Designing a nanobody against a GreA/GreB C-terminal domain protein

A glutamate in a loop of the target stands out at this site, because the starting binder holds it by both backbone and side chain. The target is a transcription elongation factor GreA/GreB C-terminal domain-containing protein from Mycobacteriaceae, and the binder is a 126-residue nanobody. All structures and binding outcomes here are computed predictions, not measurements.

Target sequence: MPSTNGIDARDQLILDGQAVPGAWVTVSFNGDPDDTDVFQLVLPAEAKALGDTCSVECPLGKALVATHIGETRRYMTESGRSMAITVLAVDSVNPNATAGR

Starting nanobody: QVQLVESGGGLVQPGGSLRLSCAASGFTFSGTRIKTMGWFRQAPGQGLEAVAAISLYDGSTYYADSVKGRFTISRDNSKNTLYLQMNSLRAEDTAVYYCAASTRIFSFDVSGFTYWGQGTLVTVSS

This is the structural model for those sequences.
């Protein structure tokens, strides 16, 4: 993907705070600022079993794609508990890349 | 506070079976704060290796290639206990096995796990 085409449009959506494929999304759970996670939204072919990726075609990914910073979506866990998921940040690069894992 | 206590380790012959248990307290498996549980192991002179993990979020499971088809991760929400059923054990399965818990949905590597048990030794030897 050349850096001068296509990527500029995606980067602009990410700069506008929109969760699109390729974006790293920081979320909080149930309104708790201490209960957070970071993962990359990806197309299904890019999903990793052992990585911090979330396919846009799985139920969680479908709920988060196209959302903006500050939006909340609900998801029902396997045990039947409702989980509120709020988008706190959208980044073009992994905000934890210096951790090495 | 979260506590994890493993049990069920011991000495077993090659080809044998063991079931490890991890009793959890300070949270419930039906809650929403802990999102992933896992088993890790450390053989003598080796680093920590992920063995198996289960999402408390959607029930998805992961297994290291070296244990697929032989090990099964499971849980009993009513007992707040995680299990690892280990069948067809081999000498290379000898290790200290650790139960671990994570508040992260999509991380299955060691850096994503916040809470750890003290470990239980499994020795596979004739």
């Amino acid at each position: 993907m050349p850096s001068t085409n296509g990527i500029d449009a995606r980067d602009q959506l990410i700069l506008d705070g929109q969760a699109v494929p390729g974006a790293w999304v920081t979320v909080s759970f149930n309104g708790d600022p201490d209960d957070t996670d970071v993962f990359q939204l990806v197309l299904p072919a890019e999903a990793k079993a052992l990585g911090d990726t979330c396919s846009v075609e799985c139920p969680l990914g479908k709920a988060l794609v196209a959302t903006h910073i500050g939006e909340t979506r609900r998801y029902m866990t396997e045990s039947g508990r409702s989980m509120a998921i709020t988008v706190l940040a959208v980044d073009s690069v992994n905000p934890n890349a210096t951790a090495g894992r | 506070q979260v506590q994890l206590v493993e049990s069920g380790g011991g000495l077993v012959q090659p080809g044998g079976s063991l079931r490890l248990s991890c009793a959890a307290s300070g949270f419930t498996f039906s809650g929403t704060r802990i999102k992933t549980m896992g088993w890790f192991r450390q053989a003598p002179g080796q680093g920590l290796e992920a063995v198996a993990a289960i999402s408390l979020y959607d029930g998805s499971t992961y297994y290291a290639d070296s244990v697929k088809g032989r090990f099964t991760i499971s849980r009993d929400n009513s007992k707040n206990t995680l299990y690892l059923q280990m069948n067809s054990l081999r000498a290379e399965d000898t290790a200290v096995y650790y139960c671990a818990a994570s508040t992260r949905i999509f991380s299955f590597d060691v850096s994503g796990f916040t809470y750890w048990g003290q470990g239980t030794l499994v020795t596979v030897s004739s």

Numbering runs sequentially along each chain, not by an antibody scheme. The glutamate, target E78, meets the binder's CDR2 and framework R75. CDR1 lies against target F29, D35 and M83, and CDR3 against target D37, F39, D52 and L60. Each variant is made from the running best, initially the starting design.

1. What Y57->F with D58->K produces is essentially unaltered predicted binding. In CDR2, F57 keeps the tyrosine's contacts with target L60, Y75, E78 and M83 and adds T77, while K58, like the aspartate, only grazes the target. Binder G59 loses its hydrogen bond to target E78. Neither edit is kept.

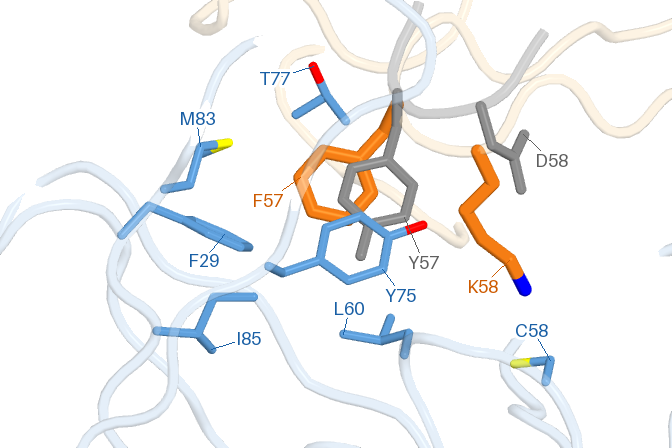
Y57->F and D58->K near target L60, Y75, T77 and M83, with old side chains gray, new ones orange and target residues blue. Dashes in these pictures mark polar contacts in a single prediction; some don't hold up in repeat predictions, and the text doesn't count them.

2. The predicted change in binding for D58->E is negligible. The longer acid brushes target P59 and L60 without settling on them. Elsewhere, binder I105 gains target F39 while binder T32 loses target N30 and M83, so gains and losses may cancel. The starting design stays.

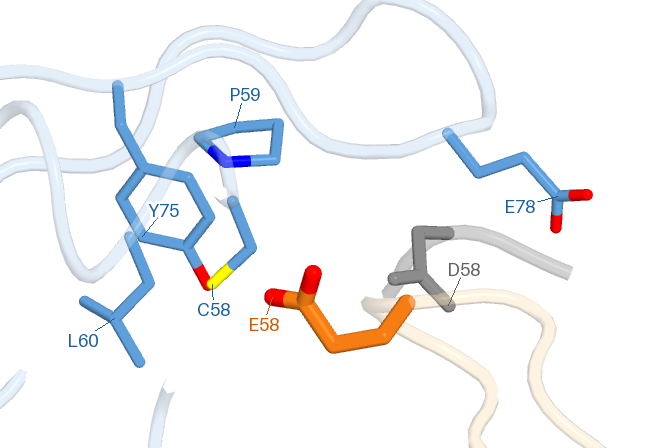
D58->E beside target C58, P59, L60, Y75 and E78.

3. For K35->V, the model gives greatly impaired binding. This CDR1 lysine lies against target F29 and forms a salt bridge with target D35, whereas the valine variant cannot be placed reliably. A short, neutral side chain presumably lacks both the reach and the charge. K35 is retained.

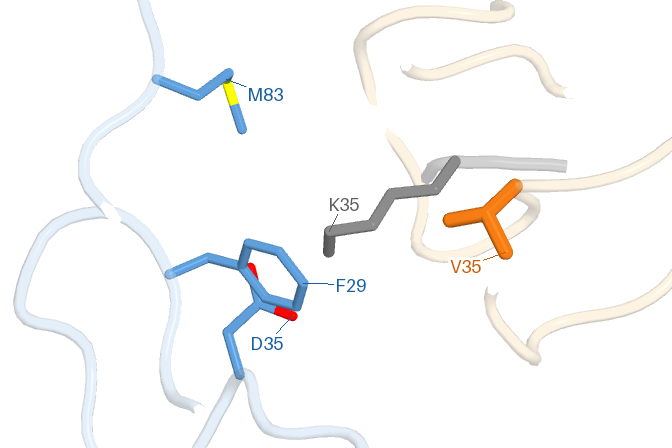
K35->V near target F29, D35 and M83.

4. What Y57->H produces is tighter predicted binding. Histidine gives up the tyrosine's packing against target L60 and Y75, hydrogen-bonds to Y75 instead and adds T77, while keeping M83 and the backbone bond to E78. A smaller ring with polar nitrogens seems to suit the neighboring tyrosine hydroxyl. This variant becomes the running best.

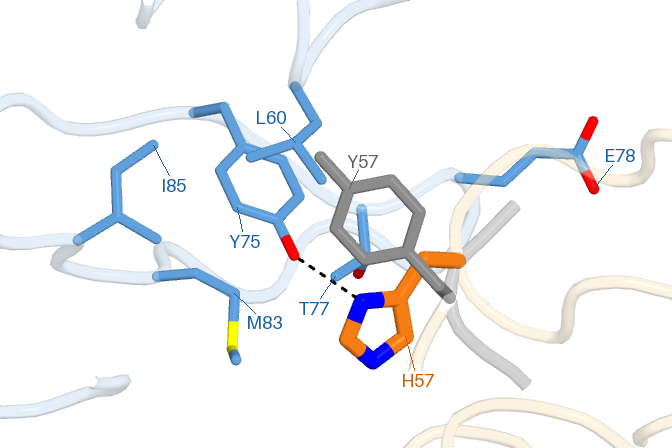
Y57->H among target L60, Y75, T77, E78 and M83.

5. The computed change in binding for R104->Q with S107->A is a decrease. In CDR3, glutamine still rests on target D37 but loses the arginine's salt bridges to D37 and D52. Binder position 107 has no stable contact either way, so the lost charge is the likelier cause, though the pair cannot prove it. Both edits are dropped.

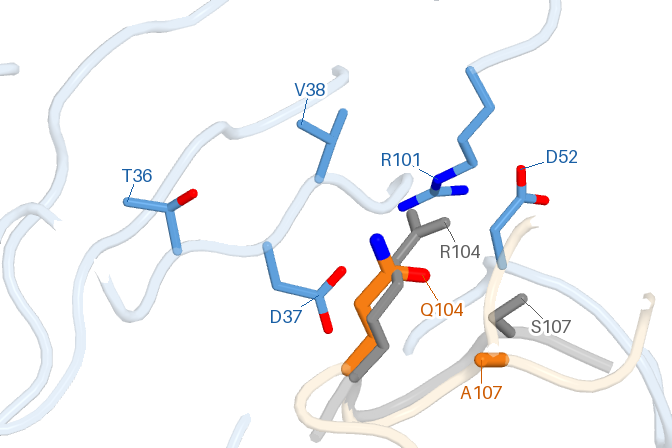
R104->Q and S107->A near target D37, V38 and D52.

6. Model output for T32->W with R104->Y is impaired binding. Tryptophan adds target N30 and D35 to the threonine's partners, R81 and M83, but tyrosine forfeits the salt bridges to target D37 and D52. Binder I105 also loses packing against target D37 and F39. The edits' effects cannot be separated, and neither is kept.

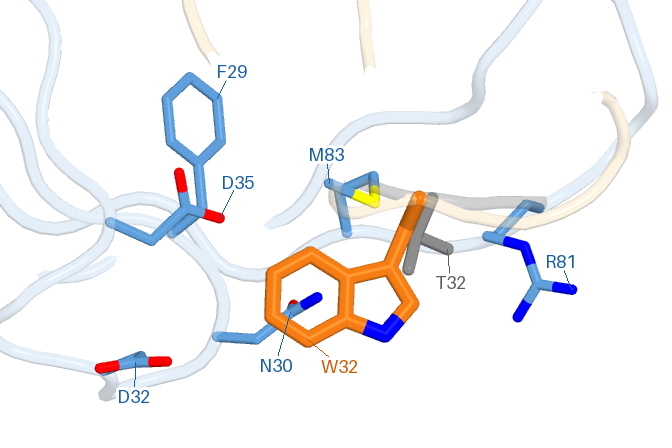
T32->W near target N30, D35, R81 and M83.

7. T32->S produces weaker predicted binding. Threonine sits against target R81 and M83, whereas serine only skims R81. The two differ by a methyl group, which probably supplies that packing. T32 stays.

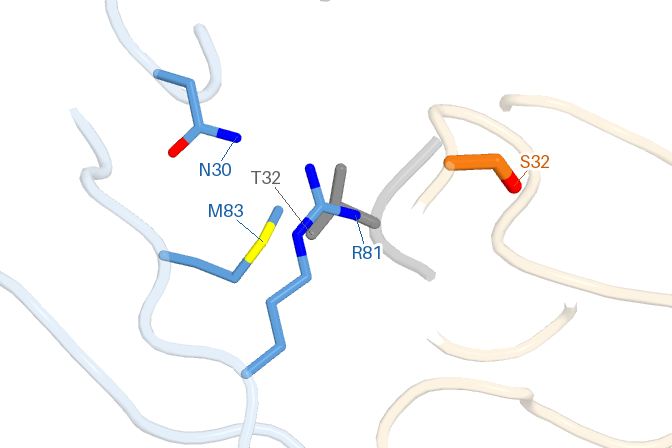
T32->S beside target N30, R81 and M83.

8. The predicted change in binding for I105->R is a large decrease. Isoleucine nestles among target F29, D37, F39 and L60, with its backbone bonded to D37. With arginine, no dependable arrangement emerges, plausibly because a long, charged side chain fits poorly into a mostly hydrophobic patch. I105 is retained.

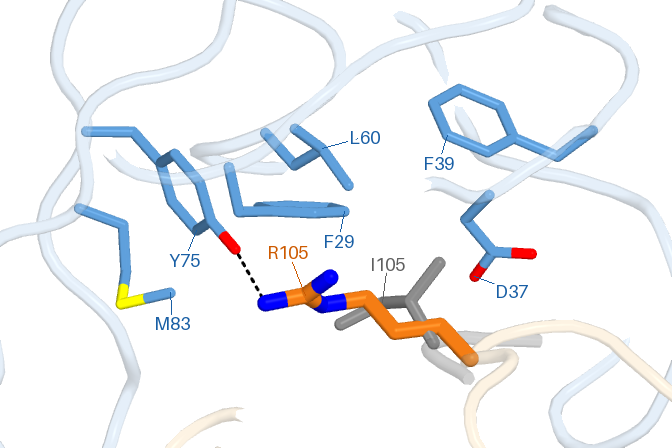
I105->R among target F29, D37, F39 and L60.

9. For R104->W, the model gives impaired binding. Tryptophan touches target D37 and R101 but cannot form the salt bridges to D37 and D52, and binder I105 again loses some packing. This single edit suggests that bulk does not replace positive charge beside these aspartates. It is discarded.

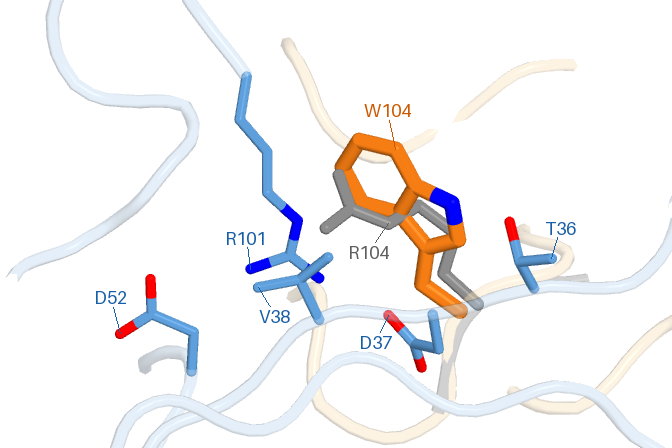
R104->W near target D37, D52 and R101.

10. What H57->R with F106->I produces is much weaker predicted binding. Beforehand, H57 bonds to target Y75, and F106 lies against target F39, T53, C54 and L60. Afterward the complex is too uncertain for contacts to show which edit does the damage. Neither is carried forward.

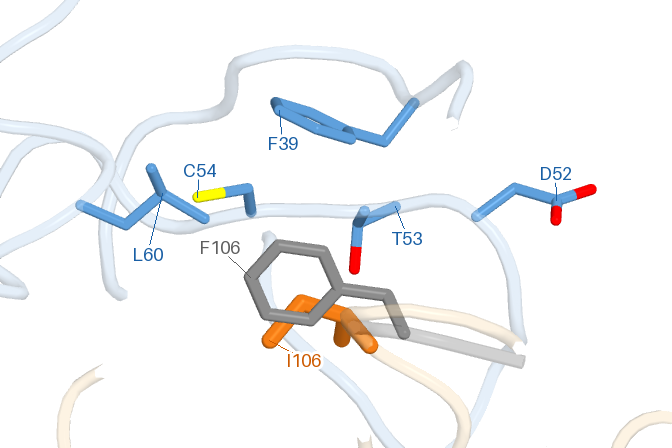
F106->I near target F39, T53, C54 and L60.

11. The computed change in binding for H57->G is a steep fall. Glycine keeps the backbone bond to target E78 but has no side chain to bond to Y75 or cover T77 and M83. The backbone interaction alone appears insufficient, and glycine may also loosen the loop. H57 stays.

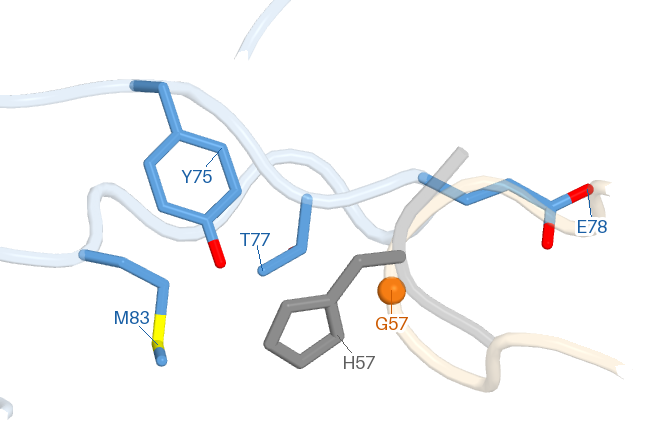
H57->G beside target Y75, T77, E78 and M83.

12. Model output for H57->F is impaired binding. Phenylalanine fits against target Y75, T77 and M83 but cannot make histidine's hydrogen bond to Y75. The loss is smaller than with glycine, suggesting that filling the space and making the bond both matter. The edit is dropped.

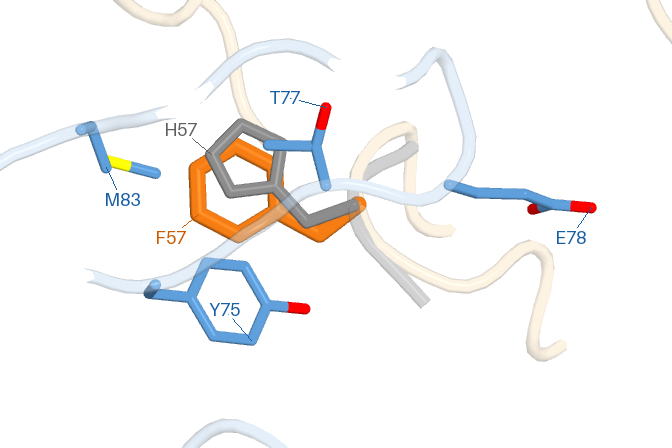
H57->F beside target Y75, T77, E78 and M83.

13. D58->S produces about the same predicted binding. Aspartate makes only glancing contact with target C58 and E78, and serine only with E78, so there seems to be little to lose. The running best is unchanged.

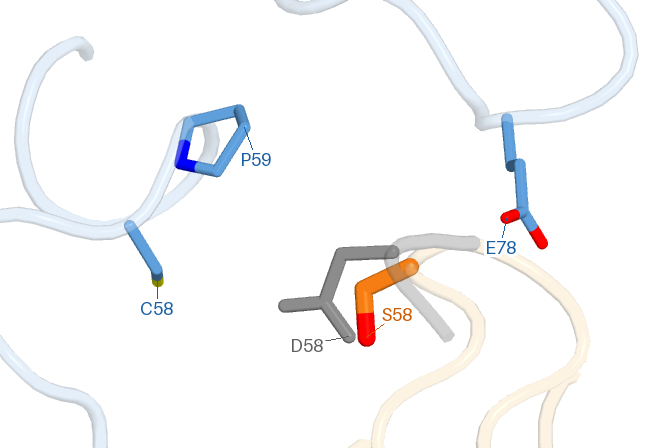
D58->S near target C58, P59 and E78.

14. The predicted change in binding for D58->E, now next to H57, is an increase. Glutamate's extra methylene lets it rest on target C58 and hydrogen-bond to the backbone of target L60. The same edit is neutral in variant 2, where binder Y57 lies against L60, so histidine may have opened the way. This variant becomes the running best.

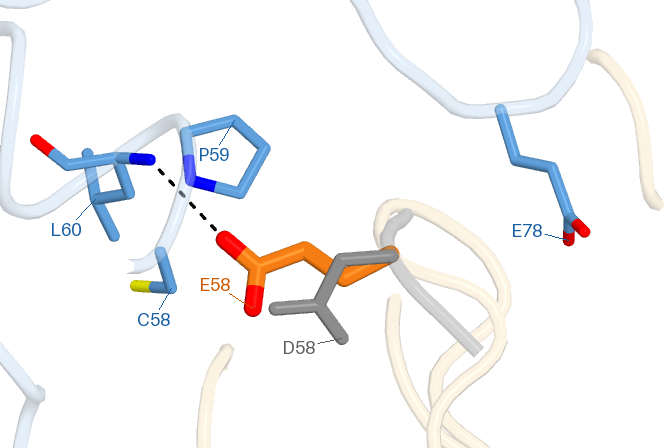
D58->E beside target C58, P59, L60 and E78.

15. For S107->Y, the model gives essentially unaltered binding. Serine has no lasting partner, while tyrosine leans on target D52. An aromatic ring against a charged loop residue probably earns little, and the edit is not kept.

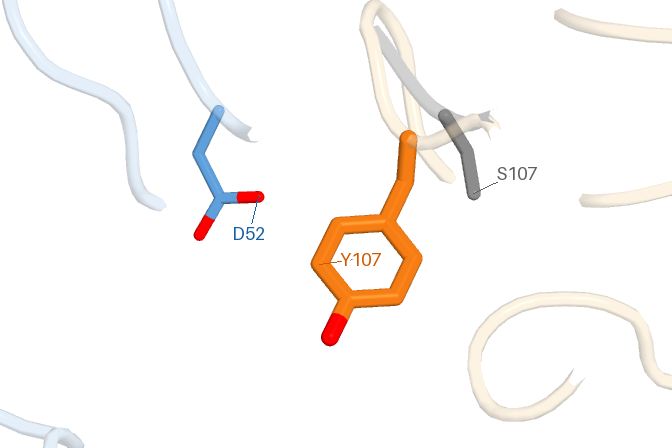
S107->Y beside target D52.

16. What R33->K with F106->M produces is little change in predicted binding. Lysine keeps the salt bridge to target D32 but loses the arginine's contacts with D34 and D35. Methionine gives up the phenylalanine's packing against target F39, C54 and L60. New contacts from binder H57, E58 and F108 may compensate. Neither edit is adopted.

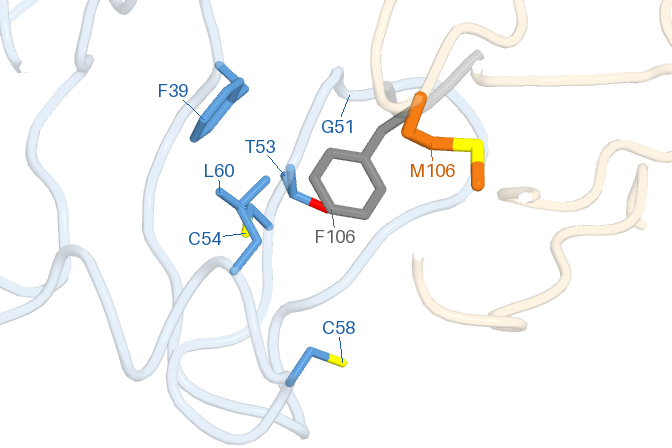
F106->M near target F39, C54 and L60.

17. The computed change in binding for H57->L with T114->G is a decrease. Leucine, like phenylalanine, covers target Y75, T77 and M83 without histidine's side-chain hydrogen bond. Binder position 114 has no stable target contact before or after. The running best stands.

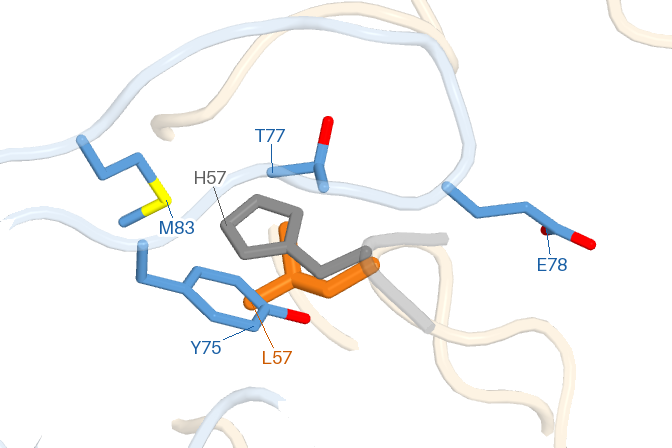
H57->L beside target Y75, T77, E78 and M83.

18. Model output for T114->G alone is roughly unaltered binding. Neither residue engages the target steadily from this end of CDR3, which points to H57->L as the source of the loss in variant 17. T114 is retained.

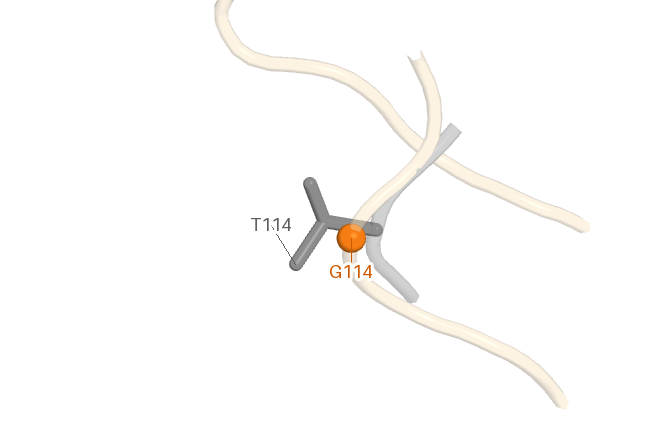
T114->G, with no target residue close enough to be drawn.

19. S55->N with F106->V produces tighter predicted binding. Valine keeps target F39 and C54 and trades L60 for D52, while binder F108 gains packing and a backbone-to-backbone hydrogen bond with target A49. The smaller side chain may let CDR3 settle closer. Binder position 55 has no stable target contact either way but could shape CDR2, so neither edit takes sole credit. Both are kept.

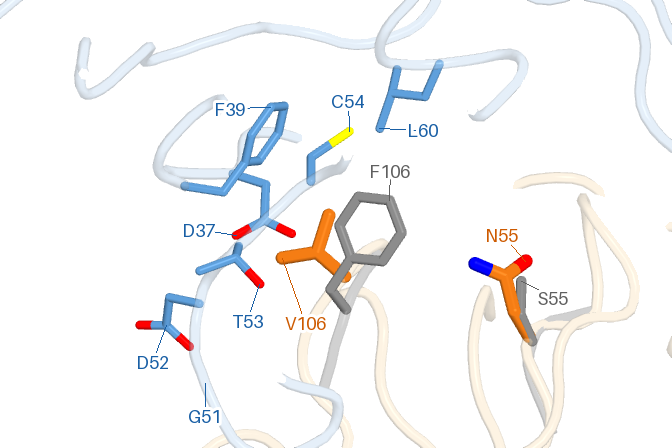
F106->V and S55->N, with target F39, D52, C54 and L60.

Variant 19 is the overall best. It carries S55->N, Y57->H, D58->E and F106->V, has a confidently modelled interface, and is predicted to bind far better than the start.

Final nanobody: QVQLVESGGGLVQPGGSLRLSCAASGFTFSGTRIKTMGWFRQAPGQGLEAVAAINLHEGSTYYADSVKGRFTISRDNSKNTLYLQMNSLRAEDTAVYYCAASTRIVSFDVSGFTYWGQGTLVTVSS

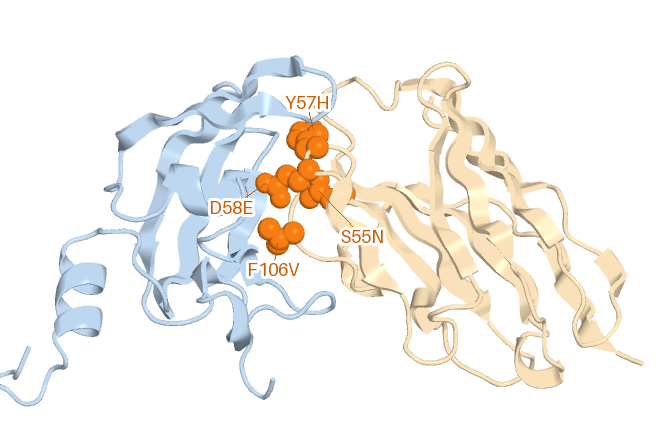
The whole final complex, with the target pale blue, the binder pale orange and side chains that differ from the start as orange spheres.

Against this target, the predictions favor a hydrophobic center flanked by positive charges. Binder I105 fills the patch formed by target F29, F39 and L60, while K35 pairs with target D35 and R104 with target D37 and D52. In CDR2 they favor histidine at 57, a compact ring that both packs and hydrogen-bonds to target Y75, and alongside it glutamate at 58, long enough to reach the backbone of target L60. Threonine is preferred to serine at binder position 32, and valine at 106 is favored in company with N55. The edits tried alone at binder positions 107 and 114 matter little. The predictions argue against removing the charge at 35 or 104, putting arginine at 105, or replacing H57 with glycine or a purely hydrophobic side chain.